# Reading a nanobody interface with the protein Q6MZZ7

The surface covered by this nanobody on its target, the protein with UniProt accession Q6MZZ7, had three main parts. A largely hydrophobic pocket lay beside an acidic helix, a set of strands offered mixed polar and nonpolar side chains, and a loop presented backbone groups for hydrogen bonding.

Target sequence: TFKDETFPAADSSIGQKLLQEKRLSNVIWKRPQDLPGGPPHFILDDISRFDIQQGGAADCWFLAALGSLTQNPQYRQKILMVQSFSHQYAGIFRFRFWQCGQWVEVVIDDRLPVQGDKCLFVRPRHQNQEFWPCLLEKAYAKLLGSYSDLHYGFLEDALVDLTGGVITNIHLHSSPVDLVKAVKTATKAGSLITCATPSGPTDTAQAMENGLVSLHAYTVTGAEQIQYRRGWEEIISLWNPWGWGEAEWRGRWSDGSQEWEETCDPRKSQLHKKREDGEFWMSCQDFQQKFIAMFICSEI

Starting nanobody: QVQLVESGGGLVQPGGSLRLSCAASGFTTSTFRSYTLGWFRQAPGQGLEAVAAITSSGGRTYYADSVKGRFTISRDNSKNTLYLQMNSLRAEDTAVYYCAAHPGYGTYYTELYDYWGQGTLVTVSS

Here is the predicted structure of the unmutated complex.
Amino acid sequence: TFKDETFPAADSSIGQKLLQEKRLSNVIWKRPQDLPGGPPHFILDDISRFDIQQGGAADCWFLAALGSLTQNPQYRQKILMVQSFSHQYAGIFRFRFWQCGQWVEVVIDDRLPVQGDKCLFVRPRHQNQEFWPCLLEKAYAKLLGSYSDLHYGFLEDALVDLTGGVITNIHLHSSPVDLVKAVKTATKAGSLITCATPSGPTDTAQAMENGLVSLHAYTVTGAEQIQYRRGWEEIISLWNPWGWGEAEWRGRWSDGSQEWEETCDPRKSQLHKKREDGEFWMSCQDFQQKFIAMFICSEI
Amino acid sequence: QVQLVESGGGLVQPGGSLRLSCAASGFTTSTFRSYTLGWFRQAPGQGLEAVAAITSSGGRTYYADSVKGRFTISRDNSKNTLYLQMNSLRAEDTAVYYCAAHPGYGTYYTELYDYWGQGTLVTVSS
């Protein structure tokens, strides 16, 4: 099987920042076949943002962009290509990123950094053994230099690196914006949409009492005008690349909230899917108060 | 509340070097470490241009193409200070340089920076 000499299964590929910050020792690299859980898959079922689960690097800026990208068939086909652990498998995987005006192919071996048989960074979904997100994260780490170079990146870079597109940025506290119109227009055009919370009391991302995570990036997955009591409210849906329901919004329109019980909107069951998968709704008013920036990345 | 003060500007010959500093103060609900910081410049008759930016942890940097390899951004979180080392200066680098801070995740777009210094003039002339 292939062994990549330019991004080896070694501490240099992780980088000193993460090795020191996380106090990592005894890091072993394994191919997916050597992990417990059964036969590995590159893609199992359809590609979705729910296949992604952030691990030890603070790379939500990348994973949020990737979450949005999963809804665009042309970009995800361009990036992921057709690959598998069975057909013509040699331990080699390829991905494409936009760099300096052109699509660049990044080739990796499939040795992933683990500790105790669990991936240190993006993890495969628990029961599916689906590895495309882990391998894509490794490829992006290789592109940037190391896994440490994923740690707290620039929101714009991931969007451009995945698409070659043009970014519109919105300061949510100082810009007038019709959020529902902006999100619907961008979604219809196949644009990627991400957003970010401001810094909290520390220099790291932390779950807050209201369920949002400070210093963190989210995917914007939809926006709607919904019937509520005697009027209409605007709501927006977000996806947290942590991938767990424990860090989901707990205010108005959150999963299980009074607003969902009281709405008579005929789309209620379509819009409200109570899952602990990192996706949730909130009012656009709360969104504009709690988030600081939104990014829309569109084709040229 | 957050205050940024630049220093180190001046007149320099082409090919010369300058080091700009930006002292930050006035943090109440967050720390200097949690801000994304940047240097921006405005040449006479021109718009504001991003020069360099550095993420909250200091792990990632951004540089405009026009300054890559010549300028180095850095931060000293213990002194609440941002730096810009400018080497191999050219006449085109003449501008007022501004230090700025974004209270959130990394960005280098000027529209997202909330706090700005007064600026320091850099003149590159023979």
């Amino acid at each position: 099987t292939f062994k990549d000499e330019t991004f080896p299964a070694a501490d240099s590929s992780i980088g000193q920042k993460l090795l020191q910050e996380k106090r990592l020792s005894n890091v072993i690299w394994k191919r997916p076949q050597d992990l417990p859980g059964g036969p590995p898959h590159f893609i199992l079922d359809d590609i979705s943002r729910f296949d992604i689960q952030q691990g030890g690097a603070a790379d939500c800026w990348f994973l949020a962009a990737l979450g949005s990208l999963t809804q665009n068939p042309q970009y995800r086909q361009k990036i992921l290509m057709v690959q598998s652990f069975s057909h013509q498998y040699a331990g080699i995987f390829r991905f494409r990123f936009w760099q300096c005006g052109q699509w660049v192919e990044v080739v990796i071996d499939d040795r992933l950094p683990v500790q105790g048989d669990k991936c240190l960074f993006v993890r495969p979904r628990h029961q599916n053994q689906e590895f495309w997100p882990c391998l894509l994260e490794k490829a992006y780490a290789k592109l940037l230099g190391s896994y440490s170079d994923l740690h707290y990146g620039f929101l714009e870079d991931a969007l451009v690196d995945l698409t070659g597109g043009v970014i519109t940025n919105i300061h949510l506290h100082s810009s007038p914006v019709d959020l529902v119109k902006a999100v619907k227009t961008a979604t219809k055009a196949g644009s990627l949409i991400t957003c970010a919370t401001p810094s909290g009391p520390t220099d790291t991302a932390q779950a807050m009492e209201n369920g949002l995570v400070s210093l963190h990036a989210y995917t914007v997955t939809g926006a709607e005008q919904i019937q509520y009591r005697r009027g209409w409210e605007e709501i927006i849906s977000l996806w947290n690349p942590w991938g767990w329901g424990e860090a989901e919004w707990r205010g108005r329109w959150s999963d299980g909230s009074q607003e969902w019980e009281e709405t008579c909107d005929p789309r209620k069951s379509q819009l409200h899917k109570k899952r602990e998968d990192g996706e949730f709704w909130m009012s656009c008013q709360d969104f504009q108060q709690k988030f600081i920036a939104m990014f829309i990345c569109s084709e040229i | 509340q957050v205050q940024l003060v630049e220093s180190g500007g001046g007149l320099v010959q082409p090919g010369g070097s300058l080091r700009l500093s930006c002292a930050a103060s006035g943090f109440t609900t967050s720390t200097f470490r949690s801000y994304t910081l940047g240097w921006f410049r405005q040449a006479p008759g021109q718009g504001l241009e991003a020069v360099a930016a550095i993420t909250s942890s200091g792990g990632r940097t951004y540089y405009a193409d026009s300054v890559k390899g010549r300028f180095t951004i850095s931060r000293d979180n213990s002194k609440n200070t941002l730096y810009l080392q400018m080497n191999s200066l050219r006449a085109e680098d003449t501008a007022v340089y501004y230090c700025a801070a974004h209270p959130g995740y990394g960005t280098y777009y000027t529209e997202l920076y909330d706090y700005w210094g007064q600026g320091t003039l850099v003149t590159v002339s023979s």

Numbering is sequential along each chain and follows no antibody scheme. All structures and binding effects were computed rather than measured.

At the start, the binder's CDR1 lay against the target's Ser199–Asp203 loop, and CDR2 surrounded target Phe154. CDR3 reached into the pocket at target Trp61 and Leu155 and across the strands around target His171. Each step made substitutions in the incumbent, the best binder so far, and was compared with it.

## The pocket and its rim

Step 1, Arg60→Tyr + Tyr105→Ser + Leu112→Ser, ranked far worse than the starting design. Arg60 had formed a salt bridge with target Asp157, Tyr105 had filled the pocket, and Leu112 had rested on the strands. No reliable pose emerged for the variant. Losing a charge and much nonpolar surface together probably explains the result, though the blame cannot be divided.

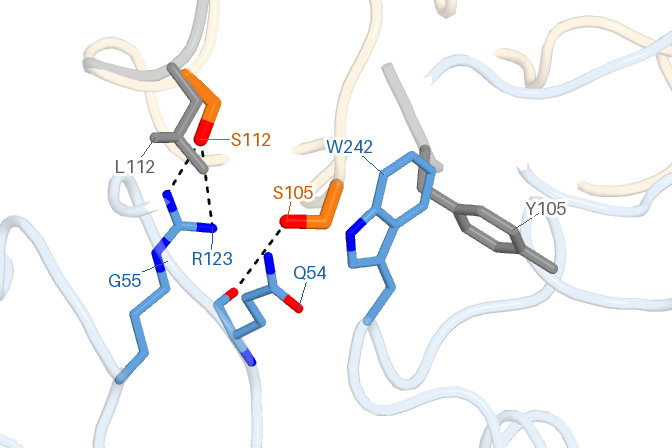
Tyr105→Ser + Leu112→Ser are shown with the old binder overlaid on the new pose, with old side chains gray, new ones orange, and target Gln54, Gly55, Arg123 and Trp242 blue. Dashes in these pictures mark polar contacts in a single prediction; the text goes by what most predictions agree on, which may be fewer bonds.

In step 2, Ala53→Phe + Thr55→His + Thr107→Asn was predicted to diminish binding greatly. Ala53 and Thr55 had both lain against target Phe154, with Thr55 also hydrogen bonding to the backbone of target Tyr152. Thr107 had bonded to target Glu156. The variant could not be placed with confidence, so crowding by the larger side chains is only a plausible explanation.

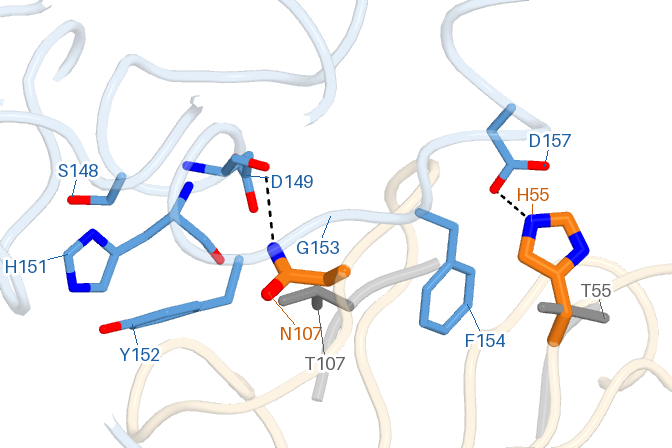
Thr55→His + Thr107→Asn are shown near target Tyr152, Phe154 and Asp157, with the old binder overlaid on the new pose.

Step 3, Ser56→Asn + Thr107→Ser, left the ranking essentially unchanged. Ser56 had only grazed the target, whereas Asn56 made a hydrogen bond to the backbone of target Asp203. Ser107 retained a hydroxyl and the bond to target Glu156. The added bond brought no evident net benefit, and the starting design stayed.

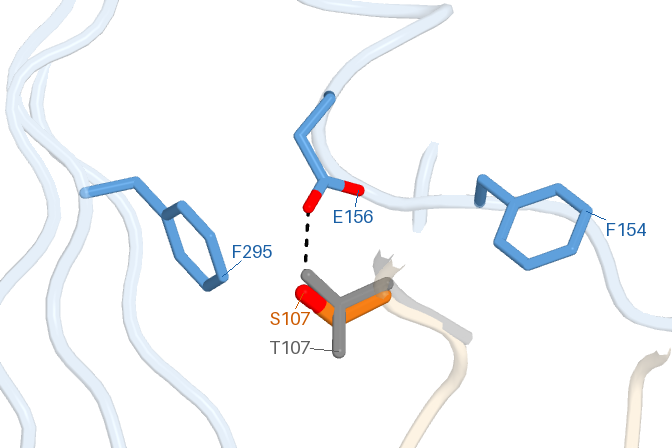
Thr107→Ser is shown with target Phe154, Glu156 and Phe295.

For step 4, Tyr105→Phe + Thr107→Ser, the predicted effect was neutral. Phenylalanine lost tyrosine's hydrogen bond to the backbone of target Ala58 and its contact with His216, but still met Cys60, Trp61, Tyr152, Leu155 and Leu215 in the target pocket. Ser107 again kept its bond. The tyrosine hydroxyl therefore seemed dispensable, though neither substitution was adopted.

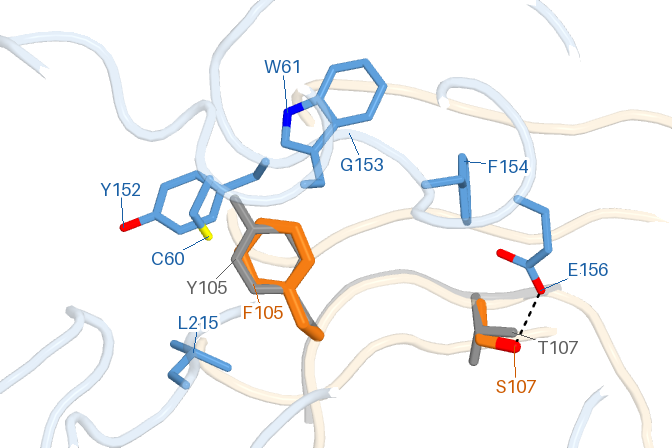
Tyr105→Phe + Thr107→Ser appear beside target Trp61, Tyr152, Glu156 and Leu215.

## The strands and the edge of CDR2

Step 5, Ser30→Tyr + Ser56→Asn + Leu112→Met, ranked better and became the incumbent. In CDR1, Ser30 had scarcely reached target Gly200, while Tyr30 lay against target Ser199 and Gly200 and bonded to the Ser199 backbone. Asn56 made only glancing contacts in this model.

In CDR3, Met112 kept leucine's contacts with target Asn169, His171, Ala293 and Phe295 and added Ile170. A flexible, unbranched side chain may follow these strands more closely, but no single substitution could be credited.

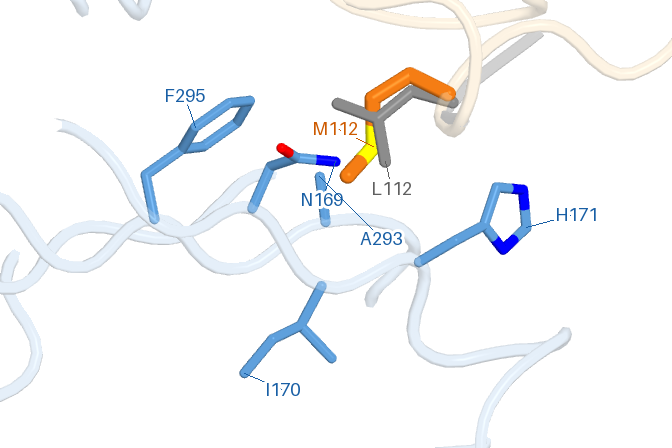
Leu112→Met is shown against target Asn169, Ile170, His171, Ala293 and Phe295.

Step 6, Gly58→His, was expected to hurt binding severely and was discarded. This CDR2 glycine had made no lasting target contact, and the variant had no dependable pose, so contacts did not explain the result. Glycine permits unusual backbone angles, which may have mattered in this particular version of the loop.

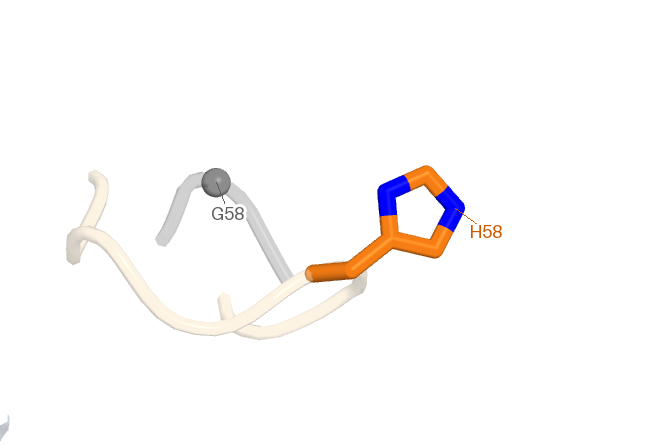
Gly58→His is shown with the old binder overlaid on the new pose and no target residue near enough to draw.

## CDR1 and the target loop

In step 7, Thr31→Pro was predicted to boost binding slightly and was carried forward. Threonine had lacked a steady partner, whereas proline rested against target Pro201. This lone substitution may have helped by bringing two nonpolar rings together, or by restricting the motion of CDR1.

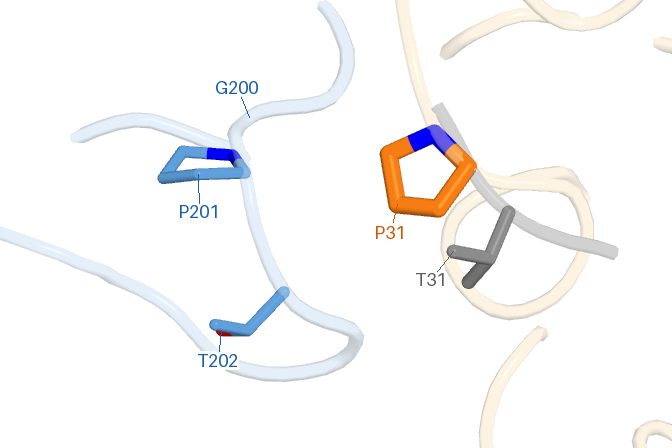
Thr31→Pro appears beside target Gly200, Pro201 and Thr202.

Step 8, Pro31→Thr + Glu111→Asp, ranked slightly worse and was dropped. Thr31 gave up the contact with target Pro201 and merely brushed Asp203. At binder position 111 in CDR3, either acid only skimmed target His171. The decline mirrored the preceding gain, pointing to loss of the proline as the likely cause.

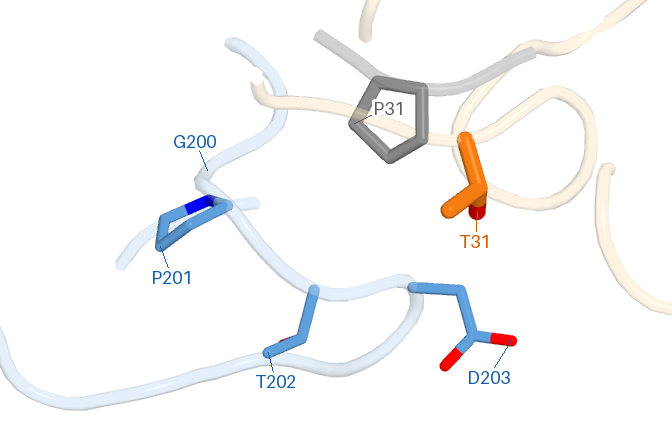
Pro31→Thr is shown along the target loop from Gly200 to Asp203.

## CDR3 at the pocket

Step 9, Asn56→His + Tyr105→Trp + Glu111→Asp, ranked about level with the incumbent, which stayed. His56 preserved the bond that Asn56 made in the incumbent to the target Asp203 backbone, and added packing against target Tyr152, Asp203 and Leu215. Trp105 fitted the pocket, bonding to the backbone of target Gly153 in place of Ala58, while Asp111 remained peripheral. The pocket apparently had room for a larger ring.

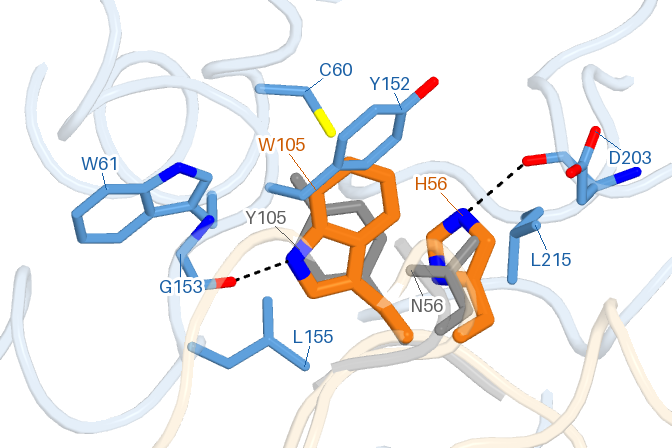
Tyr105→Trp + Asn56→His are shown with target Trp61, Tyr152, Gly153, Asp203 and Leu215.

The predicted effect of step 10, Pro31→Thr + Gly106→Ala + Glu111→Asp, was negative, and the set was rejected. Ala106 kept glycine's backbone bond to target Leu155 and added contact with Phe154, while Asp111 bonded to target Asn169. However, binder positions 30, 31 and 33 all lost packing against the target loop. The extra methyl group may have shifted the binder and compounded the loss of proline, but its effect was not isolated.

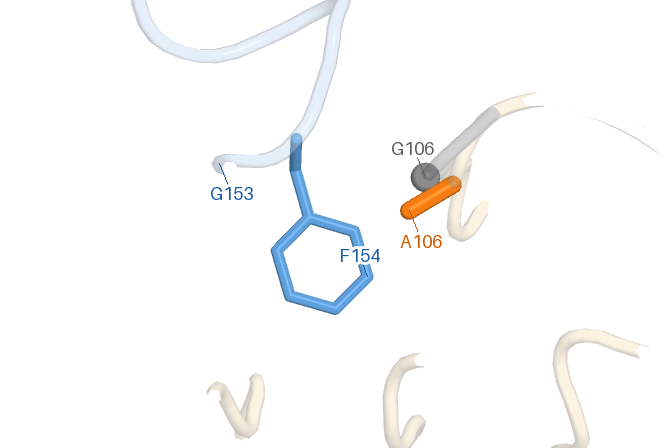
Gly106→Ala appears next to target Gly153 and Phe154.

## Around target Ser199 and Asp203

Step 11, Ser34→Thr + Asn56→His, was expected to help slightly, and both substitutions entered the incumbent. In CDR1, Thr34 retained serine's backbone hydrogen bond to target Ser199, added a side-chain bond to it, and nestled against target Thr202 and Asp203. His56 again spanned target Tyr152, Asp203 and Leu215. Both substitutions added packing surface while preserving polar bonds, which plausibly suited this loop.

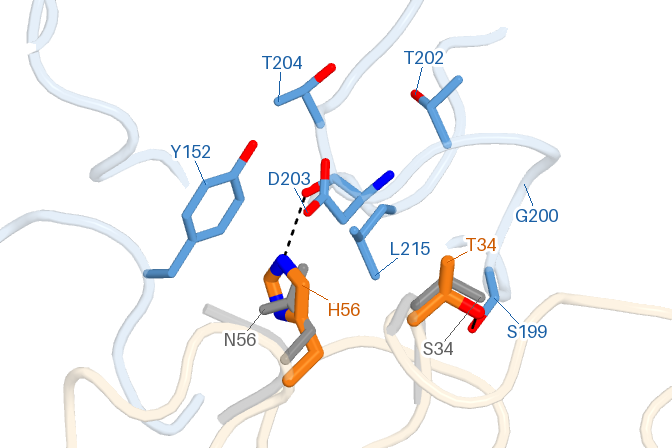
Ser34→Thr + Asn56→His are shown among target Tyr152, Ser199, Thr202, Asp203 and Leu215.

Step 12, Thr29→Ser + Thr34→Ser + Glu111→Asp, had a slightly negative predicted effect and was not kept. Binder position 29 had no stable contact before or after, and position 111 stayed marginal. Ser34 held only the backbone bond to target Ser199. Losing threonine's other contacts may have carried a small cost, even though binder Arg33 gained a salt bridge with target Asp203.

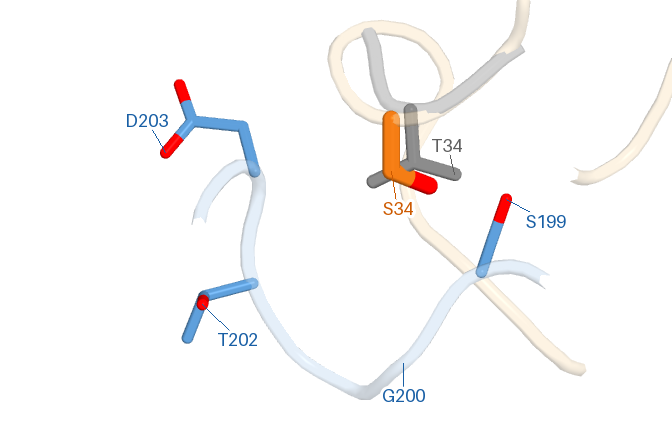
Thr34→Ser is shown with target Ser199, Gly200, Thr202 and Asp203.

## The strand around target His171

In step 13, Ile54→Phe + Glu111→Gln + Asp114→Tyr was predicted to diminish binding, so the incumbent stood. Phe54, like isoleucine, hardly reached target Phe154, while Gln111 gained a hydrogen bond to target Asn169. Tyr114 traded aspartate's bond to target His171 for one to His173, and lay against both histidines and target Ile292.

The added contacts did not account for the decline. Removing two negative charges near the histidines, or straining CDR2 with a bulky ring, could have been responsible.

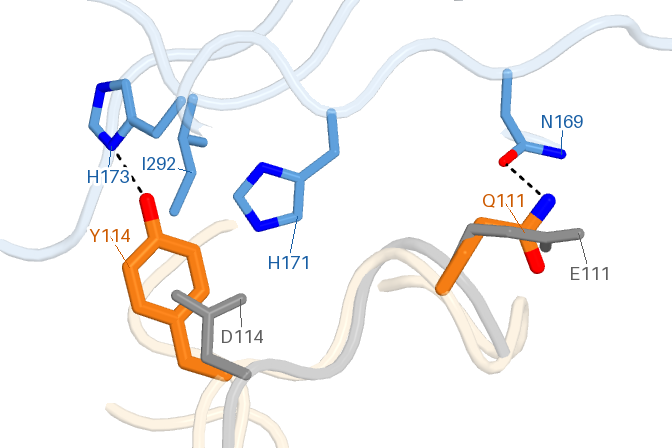
Asp114→Tyr + Glu111→Gln appear with target Asn169, His171, His173 and Ile292.

## Between the loop and the pocket

Step 14, Thr34→Ser + Gly58→His + Glu111→Asp, made no appreciable difference to the ranking and was not adopted. Ser34 again shed threonine's extra contacts, and Asp111 stayed at the margin. Unlike glycine, His58 bonded through its backbone to target Lys17. Binder Thr55 and Ser57 gained contacts with target Tyr152, perhaps offsetting losses that included binder Arg60's salt bridge.

Histidine at position 58 was thus tolerated here, in contrast to step 6. Its effect may depend on neighbours such as binder residue 56, which had since changed.

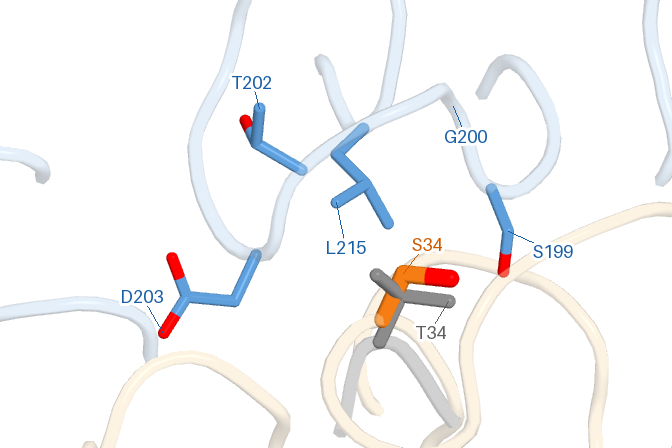
Thr34→Ser is shown near target Ser199, Thr202, Asp203 and Leu215.

Step 15, Tyr30→Ser + Tyr105→Val, was predicted to leave binding about the same, and the incumbent remained. Ser30 replaced tyrosine's packing along the target loop with hydrogen bonds to the backbone of target Ser199 and Gly200. Val105 lost contact with target Ala58, Cys60, Trp61 and Tyr152, but kept Leu155, Leu215 and His216 and reached Ala196. Neither binder position appeared to require an aromatic ring.

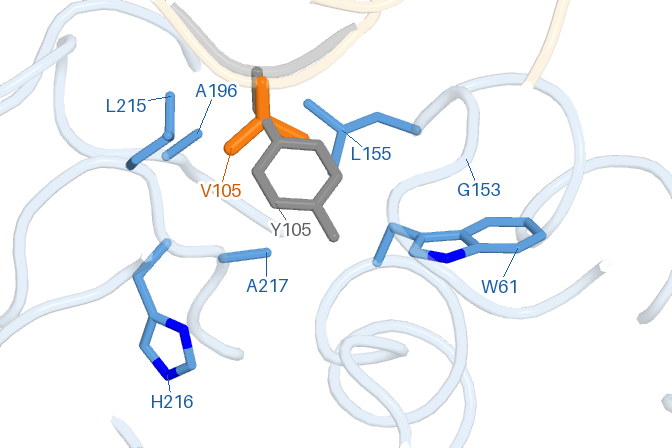
Tyr105→Val is shown among target Trp61, Leu155, Ala196, Leu215 and His216.

## The interface as a whole

The best design was the incumbent from step 11, carrying Ser30→Tyr + Thr31→Pro + Ser34→Thr + Ser56→His + Leu112→Met. It ranked far better than the start, and its interface was predicted with confidence.

Final nanobody: QVQLVESGGGLVQPGGSLRLSCAASGFTTYPFRTYTLGWFRQAPGQGLEAVAAITHSGGRTYYADSVKGRFTISRDNSKNTLYLQMNSLRAEDTAVYYCAAHPGYGTYYTEMYDYWGQGTLVTVSS

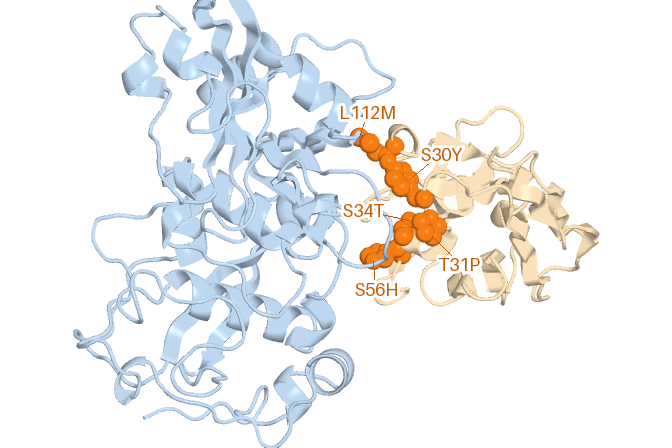
The final complex is shown with the target pale blue, the binder pale orange and the side chains that differ from the start as orange spheres.

Along the target's Ser199–Asp203 loop, the predictions favored close packing that preserved hydrogen bonds. Binder Pro31 had the clearest individual support, Thr34 and His56 helped slightly as a pair, and position 30 seemed permissive. On the target strands, they favored a nonpolar residue at binder position 112, with methionine in the best design, beside an Asp114 bonded to target His171.

In the pocket, binder position 105 appeared to need nonpolar surface more than a particular shape, since tyrosine, phenylalanine, tryptophan and valine all occurred in designs that ranked level with their incumbents. At the rim, the favored designs kept small residues at binder positions 53, 55 and 106, a hydroxyl at 107 for target Glu156, and binder Arg60 and Tyr108 near target Asp157.

The predictions argued against combinations that put small polar residues at both 105 and 112, added bulk around target Phe154, or removed the binder's acids near target His171. Replacing binder Gly58 was a context-dependent risk with no predicted reward.